# Replacements in a nanobody designed against deoxyribose-phosphate aldolase

The target is deoxyribose-phosphate aldolase from Streptococcus pneumoniae.

Target sequence: MKLNKYIDHTLLKQDAKKKQIDSLLSEAREYGFASVCVNPTWVEHAKKGLEGTDVKVCTVVGFPLGATTSTVKAFETKEAIQNGADEIDMVINVGALKSGDLALVESDIRAVVEASGDKLVKVIIEACLLTDQEKVLACQLAQKAGADFVKTSTGFSTGGATIADVRLMRETVGPDMGVKAAGGARSYADALTFVEAGATRIGTSAGVAILKGELADGDY

Starting nanobody, numbered sequentially along the chain: EVQLVESGGGVVQPGGSLRLSCAASGFTLGAKTTYWYRQAAGIERELIAAITSKGSTNYVDSVKGRFTISRDNSENTMYLQMNSLRAEDTGLYYCARLFRGITPSGSSEDGYPSWGQGTLVTVSS

A model of the two together, with the target as the first chain:
Amino acid sequence: MKLNKYIDHTLLKQDAKKKQIDSLLSEAREYGFASVCVNPTWVEHAKKGLEGTDVKVCTVVGFPLGATTSTVKAFETKEAIQNGADEIDMVINVGALKSGDLALVESDIRAVVEASGDKLVKVIIEACLLTDQEKVLACQLAQKAGADFVKTSTGFSTGGATIADVRLMRETVGPDMGVKAAGGARSYADALTFVEAGATRIGTSAGVAILKGELADGDY
Amino acid sequence: EVQLVESGGGVVQPGGSLRLSCAASGFTLGAKTTYWYRQAAGIERELIAAITSKGSTNYVDSVKGRFTISRDNSENTMYLQMNSLRAEDTGLYYCARLFRGITPSGSSEDGYPSWGQGTLVTVSS
């Protein structure tokens, strides 16, 4: 199976240097990934570096905690798009979900979707912090708010994507919405198992190793 | 479940008017751009009108000035007001929201439309 267009080739470390971003962009051009995923400060640079290709620029909003205000998440979204982002990965307000404030969880997602100007929005539920019922609810709220994907994990918490979570999220959102597995795909075999479970995007720093059939080192 | 259901089609004489409805369930209609398409016999579906999340509208030249797309957020419903109808407006009319998460390419800004049954408009004397 050709996996290059499943991959969001990712570098989100807070200490990433420009040279490392440039290497990420060079790899994305060579392998034709679906996107690169970078912190907002790198969006404009990444967009310029991918000119002439179909590789998209993905960035993060309210990341990684999801605990900032909806107004701030919307502002981050608008700014990232102005700087060249094609795709937005936002984090839900996990505390609001745990507190039963479902209206806030939904309106928070909607604020980002509305700010996106019809750009692709992925909603990170941070599955490792949630019960199965909370995973279902978060996915349903993301769908109701008009998001394009639900995504398992930030890569910055206690756990990443699992087969069980990807399967549950796919079952919850049905066939029309995207599911992104992030945190834990380090080999071709890992990526393939997530795709078979229902993922249509894989967030990974190991995109090159995956396409070469090598085992990547690292946690994301 | 996300659904868009079209209604309001019928038979009308040239020069007449019809108002089509598109009822949405499972999502908030104003959260994304939504579209009207039409399909005449033997022709591919064509986009004819769009309304953005902010309410901006766009039309193809063949319907501009005659058709008006609008949205009622309180009813979660989109409309197409069709005036000065012509024989060439005959066809099956669809509303659509684009889904962009079901293909591995991830590159299409247009996405993948989900089609309902449509509502038939016949303009005949």

All structures and binding effects described here are computed, not measured.

## 1. Mutant I102K

With I102K, predicted affinity rises. In CDR3, isoleucine rests against target D176 without complementing its negative charge. Lysine keeps that packing and adds a salt bridge, the likely source of the gain. Elsewhere, the backbone of binder P104 gains a hydrogen bond to target R201, while binder R100 loses its salt bridge to target D148. This mutant becomes the working design.

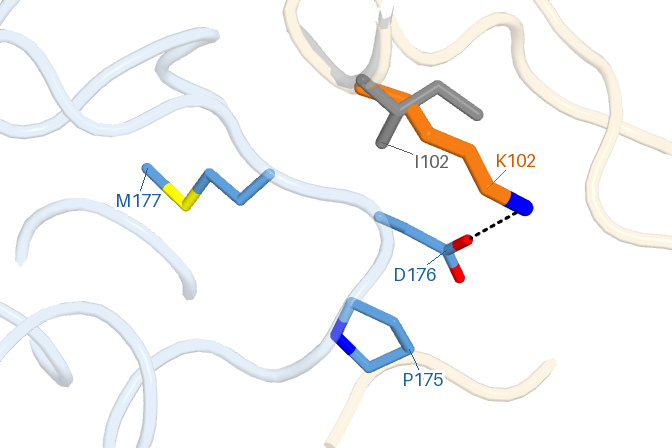
I102K is shown with the old side chain in gray, the new one in orange and target P175, D176 and M177 in blue. In every panel, a dashed line is a polar contact in that particular model; only those that persist from model to model count as bonds in the text.

## 2. Mutant T52D/S53H

The pair T52D and S53H is predicted to be harmless, ranking about level with the working design. Within CDR2, H53 reaches target G117, where serine had no lasting contact, and position 52 has no consistent partner before or after. Neither replacement is kept at this step.

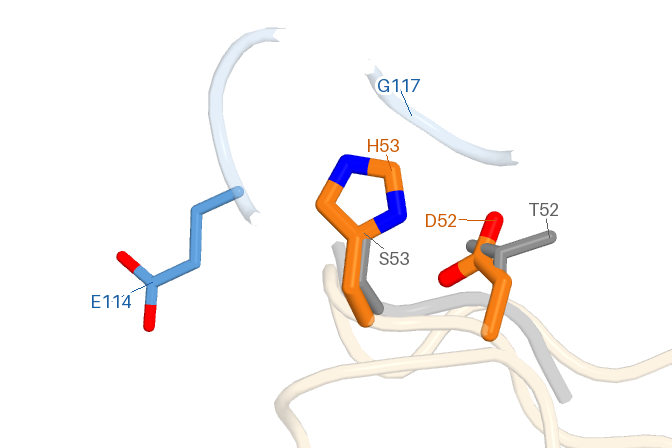
S53H and T52D are shown with target E114 and G117.

## 3. Mutant T28S/G101R

Combining T28S with G101R gives a far poorer predicted binder, which is discarded. In the working design, T28 in CDR1 hydrogen-bonds to target R110 and pairs its backbone with that of target K144, while the backbone of G101 in CDR3 bonds to target T200. The mutant cannot be placed reliably on the target. Arginine may be too large for such a close backbone approach, although T28S could also contribute.

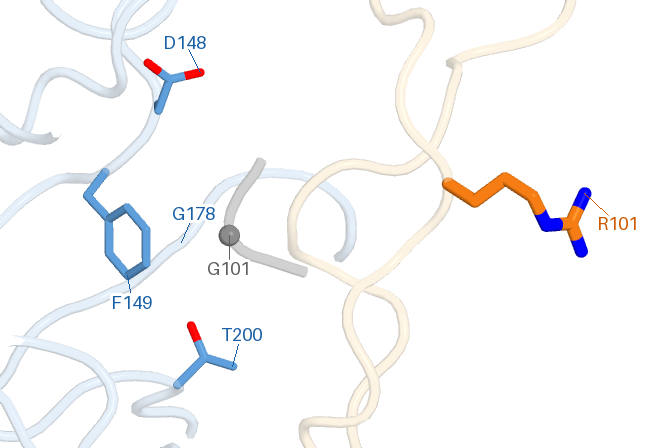
G101R is superposed on the earlier design's pose, with target D148, F149, G178 and T200.

## 4. Mutant G26Y/F27W/R97Q

The mutant carrying G26Y, F27W and R97Q ranks worse and is set aside. In CDR1, Y26 only grazes target Q143, and W27 lies against Q143 where phenylalanine lay against target K144. In CDR3, Q97 gives up arginine's faint contact with target G146, A147 and D148. Binder R100 gains bonds to target K119 and D148, but binder V2, T28 and T33 lose contacts with target Q143, R110 and D118, respectively. The larger rings may displace CDR1, though the lost charge at position 97 could matter as much.

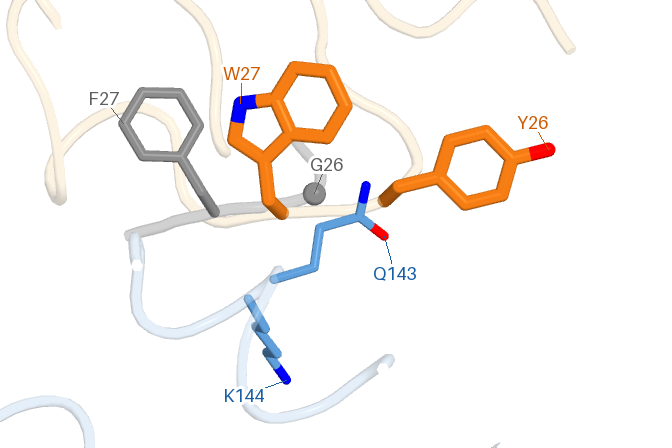
G26Y and F27W appear beside target Q143 and K144.

## 5. Mutant G26S/G101T

Predicted affinity falls sharply with G26S and G101T, and neither is retained. Binder S26, like glycine, merely brushes target Q143 and K144. Binder T101 packs against target F149 and G178 and bonds to the backbone of target D176, in place of glycine's bond to target T200. Binder R97 and S114 gain hydrogen bonds, but the bond between binder P104 and target R201 disappears. A branched side chain at position 101 may reseat CDR3 at a cost that the new contacts do not repay.

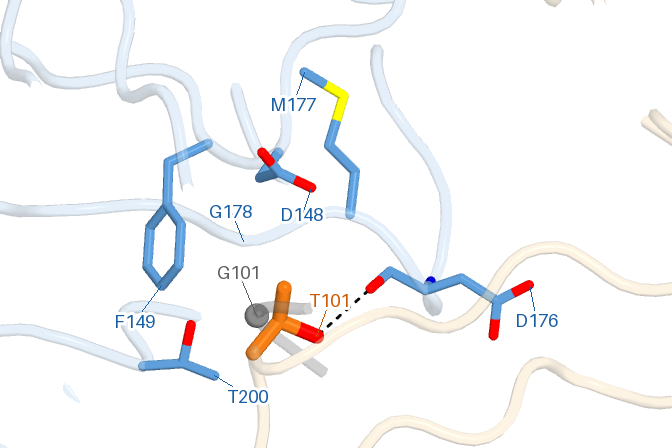
G101T is drawn among target F149, D176, G178 and T200.

## 6. Mutant K102E

K102E is predicted to be very harmful, so lysine stays. The salt bridge from binder K102 to target D176 gives way to a complex with no dependable binding geometry. Glutamate would put a negative charge beside the aspartate, and repulsion fits the order at this position: lysine, then isoleucine, then glutamate.

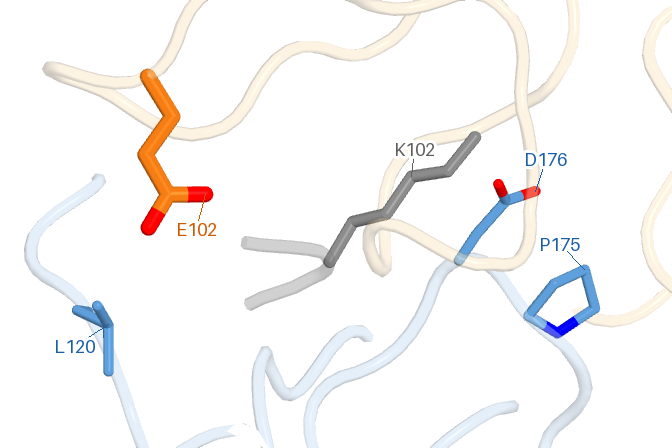
K102E is overlaid on the earlier design's pose, near target L120, P175 and D176.

## 7. Mutant K32V/R97W/P104Y

With K32V, R97W and P104Y, the modelled interface deteriorates severely, and the mutant is dropped. Beforehand, K32 in CDR1 packs against target V113 and pairs with target D148, which binder R97 also approaches. P104 in CDR3 sits against target K5 and Y6. The mutant's placement is too uncertain to assign contacts. Removing positive charge near D148 and losing proline's constraint on the loop are both plausible causes.

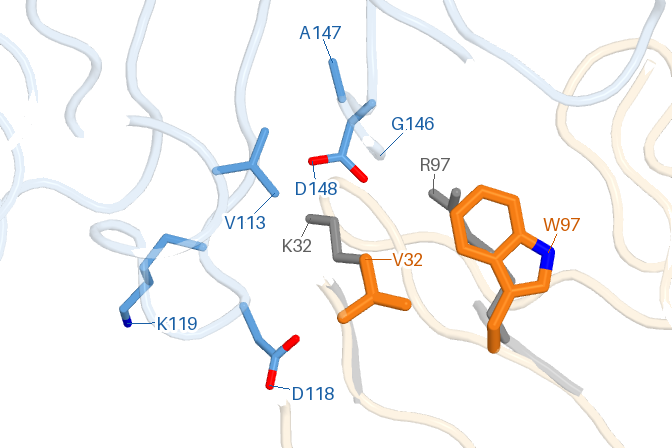
K32V and R97W are laid onto the earlier design's pose, with target V113, G146 and D148.

## 8. Mutant K32R/S53H/G111A

Together, K32R, S53H and G111A make a better predicted binder. Binder R32 keeps lysine's contacts with target V113 and D148, packs against target G146, and hydrogen-bonds to the target backbone at G117, K119 and G146. Arginine's broad guanidinium group can donate to several carbonyls at once, which may explain the gain, although K32R is not tested alone. Binder H53 again meets target G117, and position 111 in CDR3 remains without a stable contact. Binder E1 and R100 gain contacts with target Q143 and D118, respectively, while binder T33 loses its backbone bond to D118. All three replacements enter the working design.

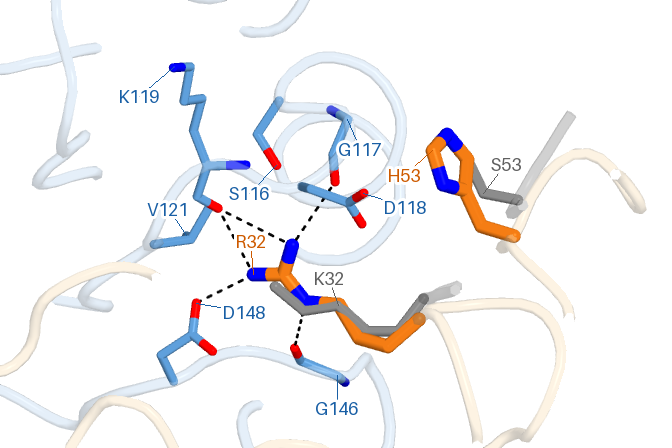
K32R and S53H are shown with target G117, K119, G146 and D148.

## 9. Mutant A31G/F99L

A31G with F99L ranks far worse and is not carried forward. In the working design, A31 in CDR1 lightly touches target R110, V113, A145 and G146, and F99 in CDR3 lies against target D176. No convincing bound arrangement emerges for the mutant. Glycine may loosen CDR1, or leucine may substitute poorly for the flat aromatic ring.

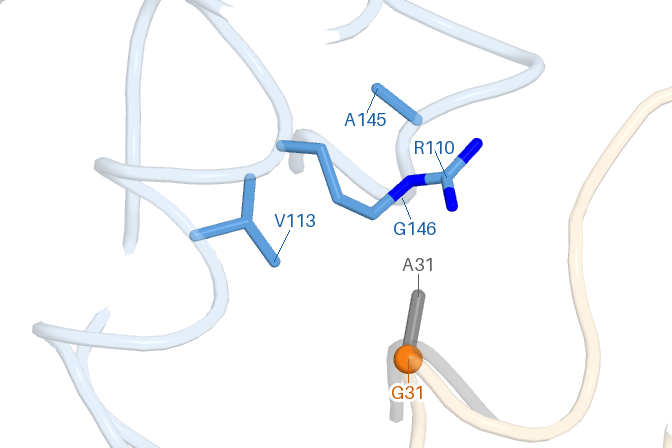
A31G is superposed on the earlier design's pose, beside target R110, V113, A145 and G146.

## 10. Mutant R32I/R100H/K102R

The combination of R32I, R100H and K102R is predicted to be strongly harmful and is rejected. Its binding mode is unresolved. Isoleucine cannot supply the hydrogen bonds or salt bridge of binder R32. Histidine is shorter than arginine and mostly neutral, so it is unlikely to replace binder R100, which here pairs with target D118 and packs against target L120 and D148. K102R preserves the charge facing target D176, but its own effect is unknown.

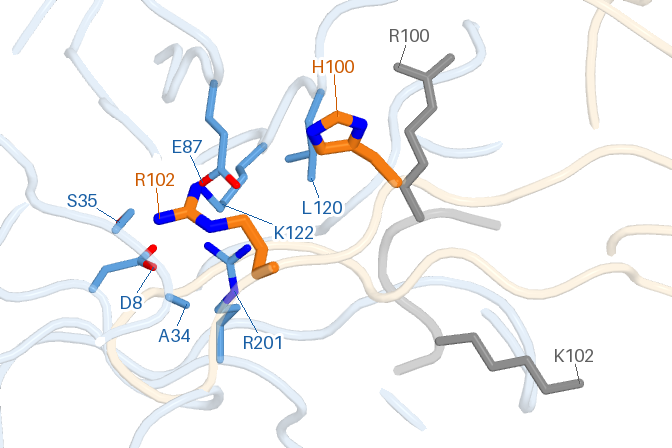
R100H and K102R are overlaid on the earlier design's pose, with target D8, E87, L120 and R201.

## 11. Mutant A31Y

A31Y lowers predicted affinity, and alanine is retained. Tyrosine turns alanine's glancing contacts into packing against target R110 and A145 and a hydrogen bond to R110, while binder E1 loses its backbone bond to target Q143. These contacts do not readily explain the decline.

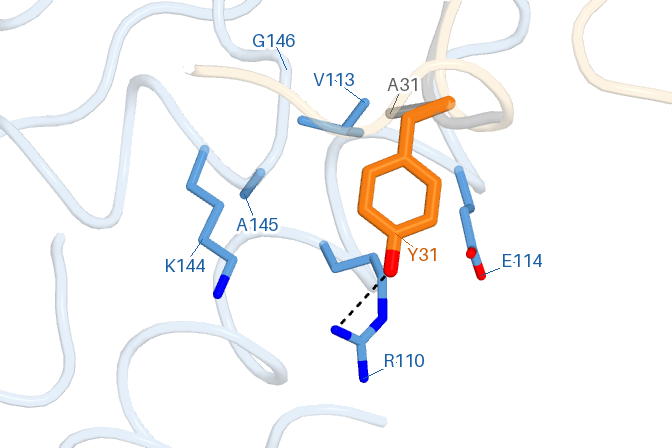
A31Y appears with target R110, V113 and A145.

## 12. Mutant R32K/G101A/G106E

With R32K, G101A and G106E, the nanobody ranks much worse, leaving the working design unchanged. The mutant has no well-defined position on the target. Lysine at binder position 32 is compatible with the earlier complexes, so suspicion falls more on CDR3. Alanine may crowd the approach of binder G101 to target T200, and glutamate adds bulk and charge where binder G106 just skims target L120 and R201.

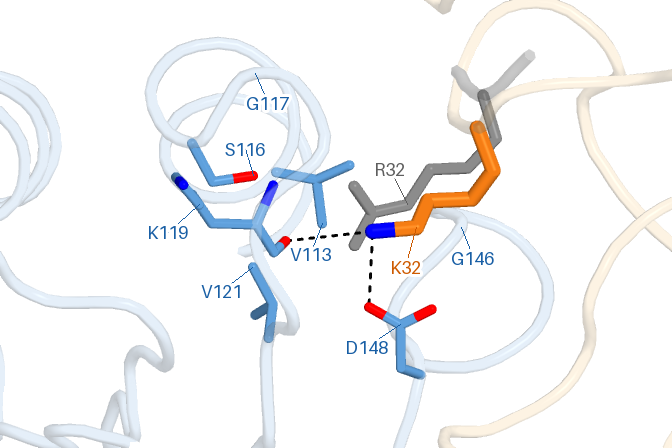
R32K is drawn with target V113, K119, G146 and D148.

## 13. Mutant L98I

L98I leaves predicted affinity essentially unchanged and is not adopted. This CDR3 leucine has no persistent target contact, and isoleucine only grazes target D148. Binder G101 gains a backbone bond to target G178, while binder R100, P104 and S114 lose contacts with target D118, K5 and D176, respectively. The position appears to tolerate a similar aliphatic side chain.

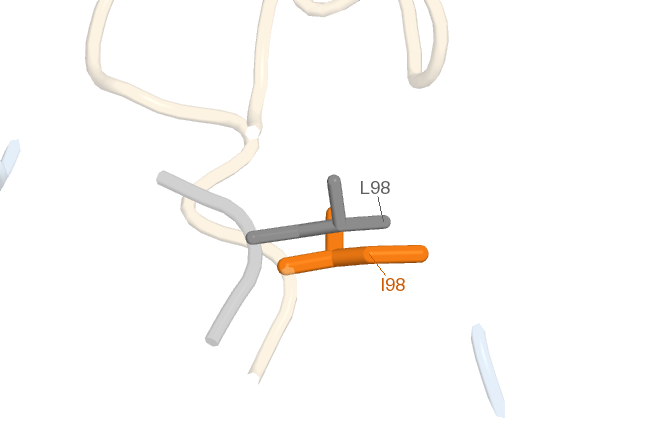
L98I is shown with no target residue near enough to be drawn.

## 14. Mutant R97F

R97F yields a much poorer predicted binder, so arginine stays. In the current working design, binder R97 forms a salt bridge with target D148, whereas phenylalanine finds no stable partner. Binder E1, R100 and S114 also lose contacts. Positive charge near D148 probably matters, consistent with the poorer mutants containing R97Q or R97W.

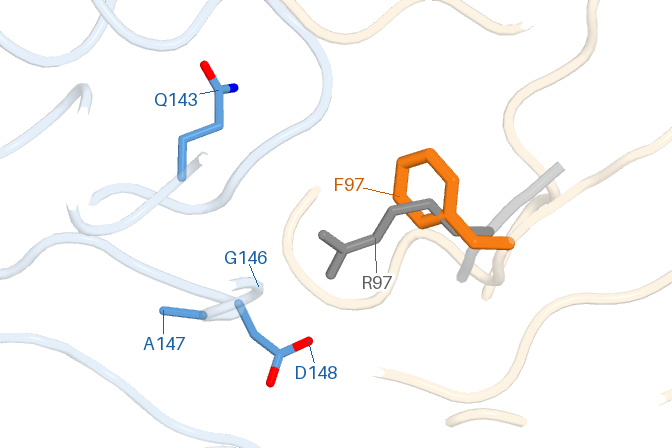
R97F is shown with target Q143, G146, A147 and D148.

## 15. Mutant R32W

The modelled interface deteriorates greatly with R32W, which is discarded. Where arginine links target D148 and the nearby backbone, tryptophan leaves the whole bound arrangement in doubt. Its rigid, uncharged ring probably cannot serve this polar site, a reading that also fits the mutants with valine or isoleucine here.

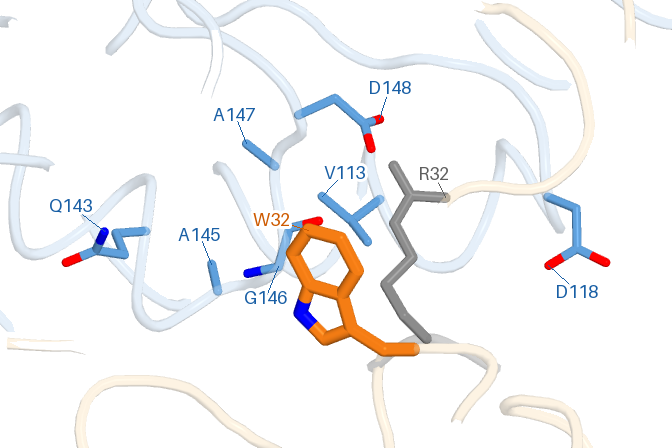
R32W is laid onto the earlier design's pose, among target V113, D118, G146 and D148.

## 16. Mutant P104L

Predicted affinity drops steeply with P104L, and proline is kept. Binder P104 packs against target K5 and Y6 while its backbone bonds to target R201. Leucine holds none of these contacts, and new packing between binder H53 and target E114 does not compensate. Proline's ring probably shapes this part of CDR3 in a way that hydrophobic bulk cannot.

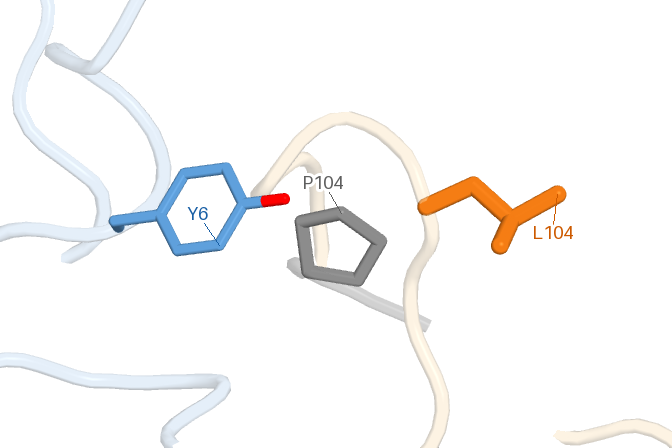
P104L is shown with target Y6, with the old binder laid onto the new pose.

## 17. Mutant T28D/T52D

T28D and T52D are together predicted to be helpful, and both join the working design. Binder D28 preserves threonine's backbone bond to target K144 and forms salt bridges with target R110 and K144, which apparently outweigh the nearby like charge of target E106. Binder A31 now packs against target R110, while binder R100 loses its packing against target D118. Binder D52 has no lasting contact, so T28D is the likelier contributor, though it is not isolated.

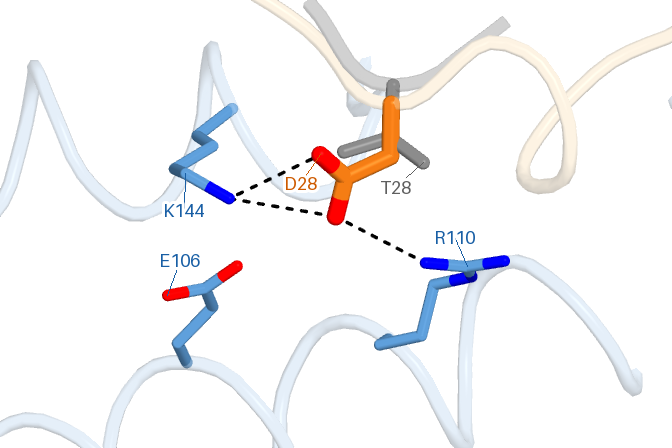
T28D appears with target E106, R110 and K144.

## What the predictions favor

The best design carries T28D, K32R, T52D, S53H, I102K and G111A. It ranks far better than the starting nanobody, and its interface is predicted with moderate confidence.

Final sequence: EVQLVESGGGVVQPGGSLRLSCAASGFDLGARTTYWYRQAAGIERELIAAIDHKGSTNYVDSVKGRFTISRDNSENTMYLQMNSLRAEDTGLYYCARLFRGKTPSGSSEDAYPSWGQGTLVTVSS

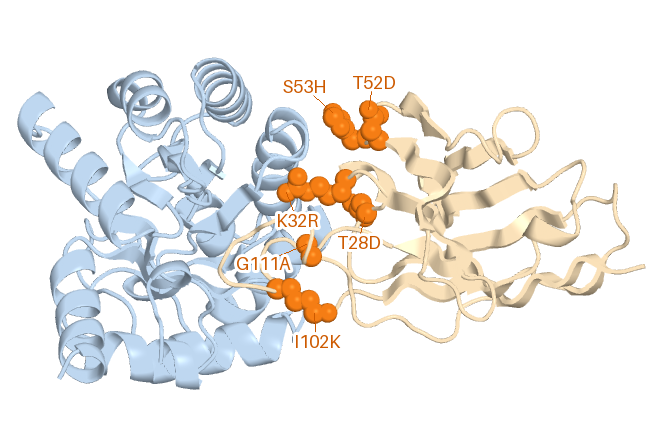
The whole final complex is shown with the target in pale blue, the binder in pale orange and the side chains that differ from the start as orange spheres.

The predictions favor CDR1 and CDR3 side chains that match the target's local charge. The clearest cases are lysine at binder position 102, facing target D176, and arginine at 32, engaging target D148 and the neighboring backbone. Arginine is also preferred at 97, although its salt bridge is not present in every model. Aspartate at 28 appears to suit target R110 and K144.

Loop shape seems to matter too. Proline is favored at binder position 104, against target K5 and Y6, and probably glycine at 101, against target T200. Binder F99 and R100 also carry contacts worth preserving, though, like G101, they are replaced only in combinations. The models argue against an acid at binder position 102, hydrophobic residues at 32 or 97, tyrosine at 31 and leucine at 104, and added contacts alone do not ensure a better predicted binder.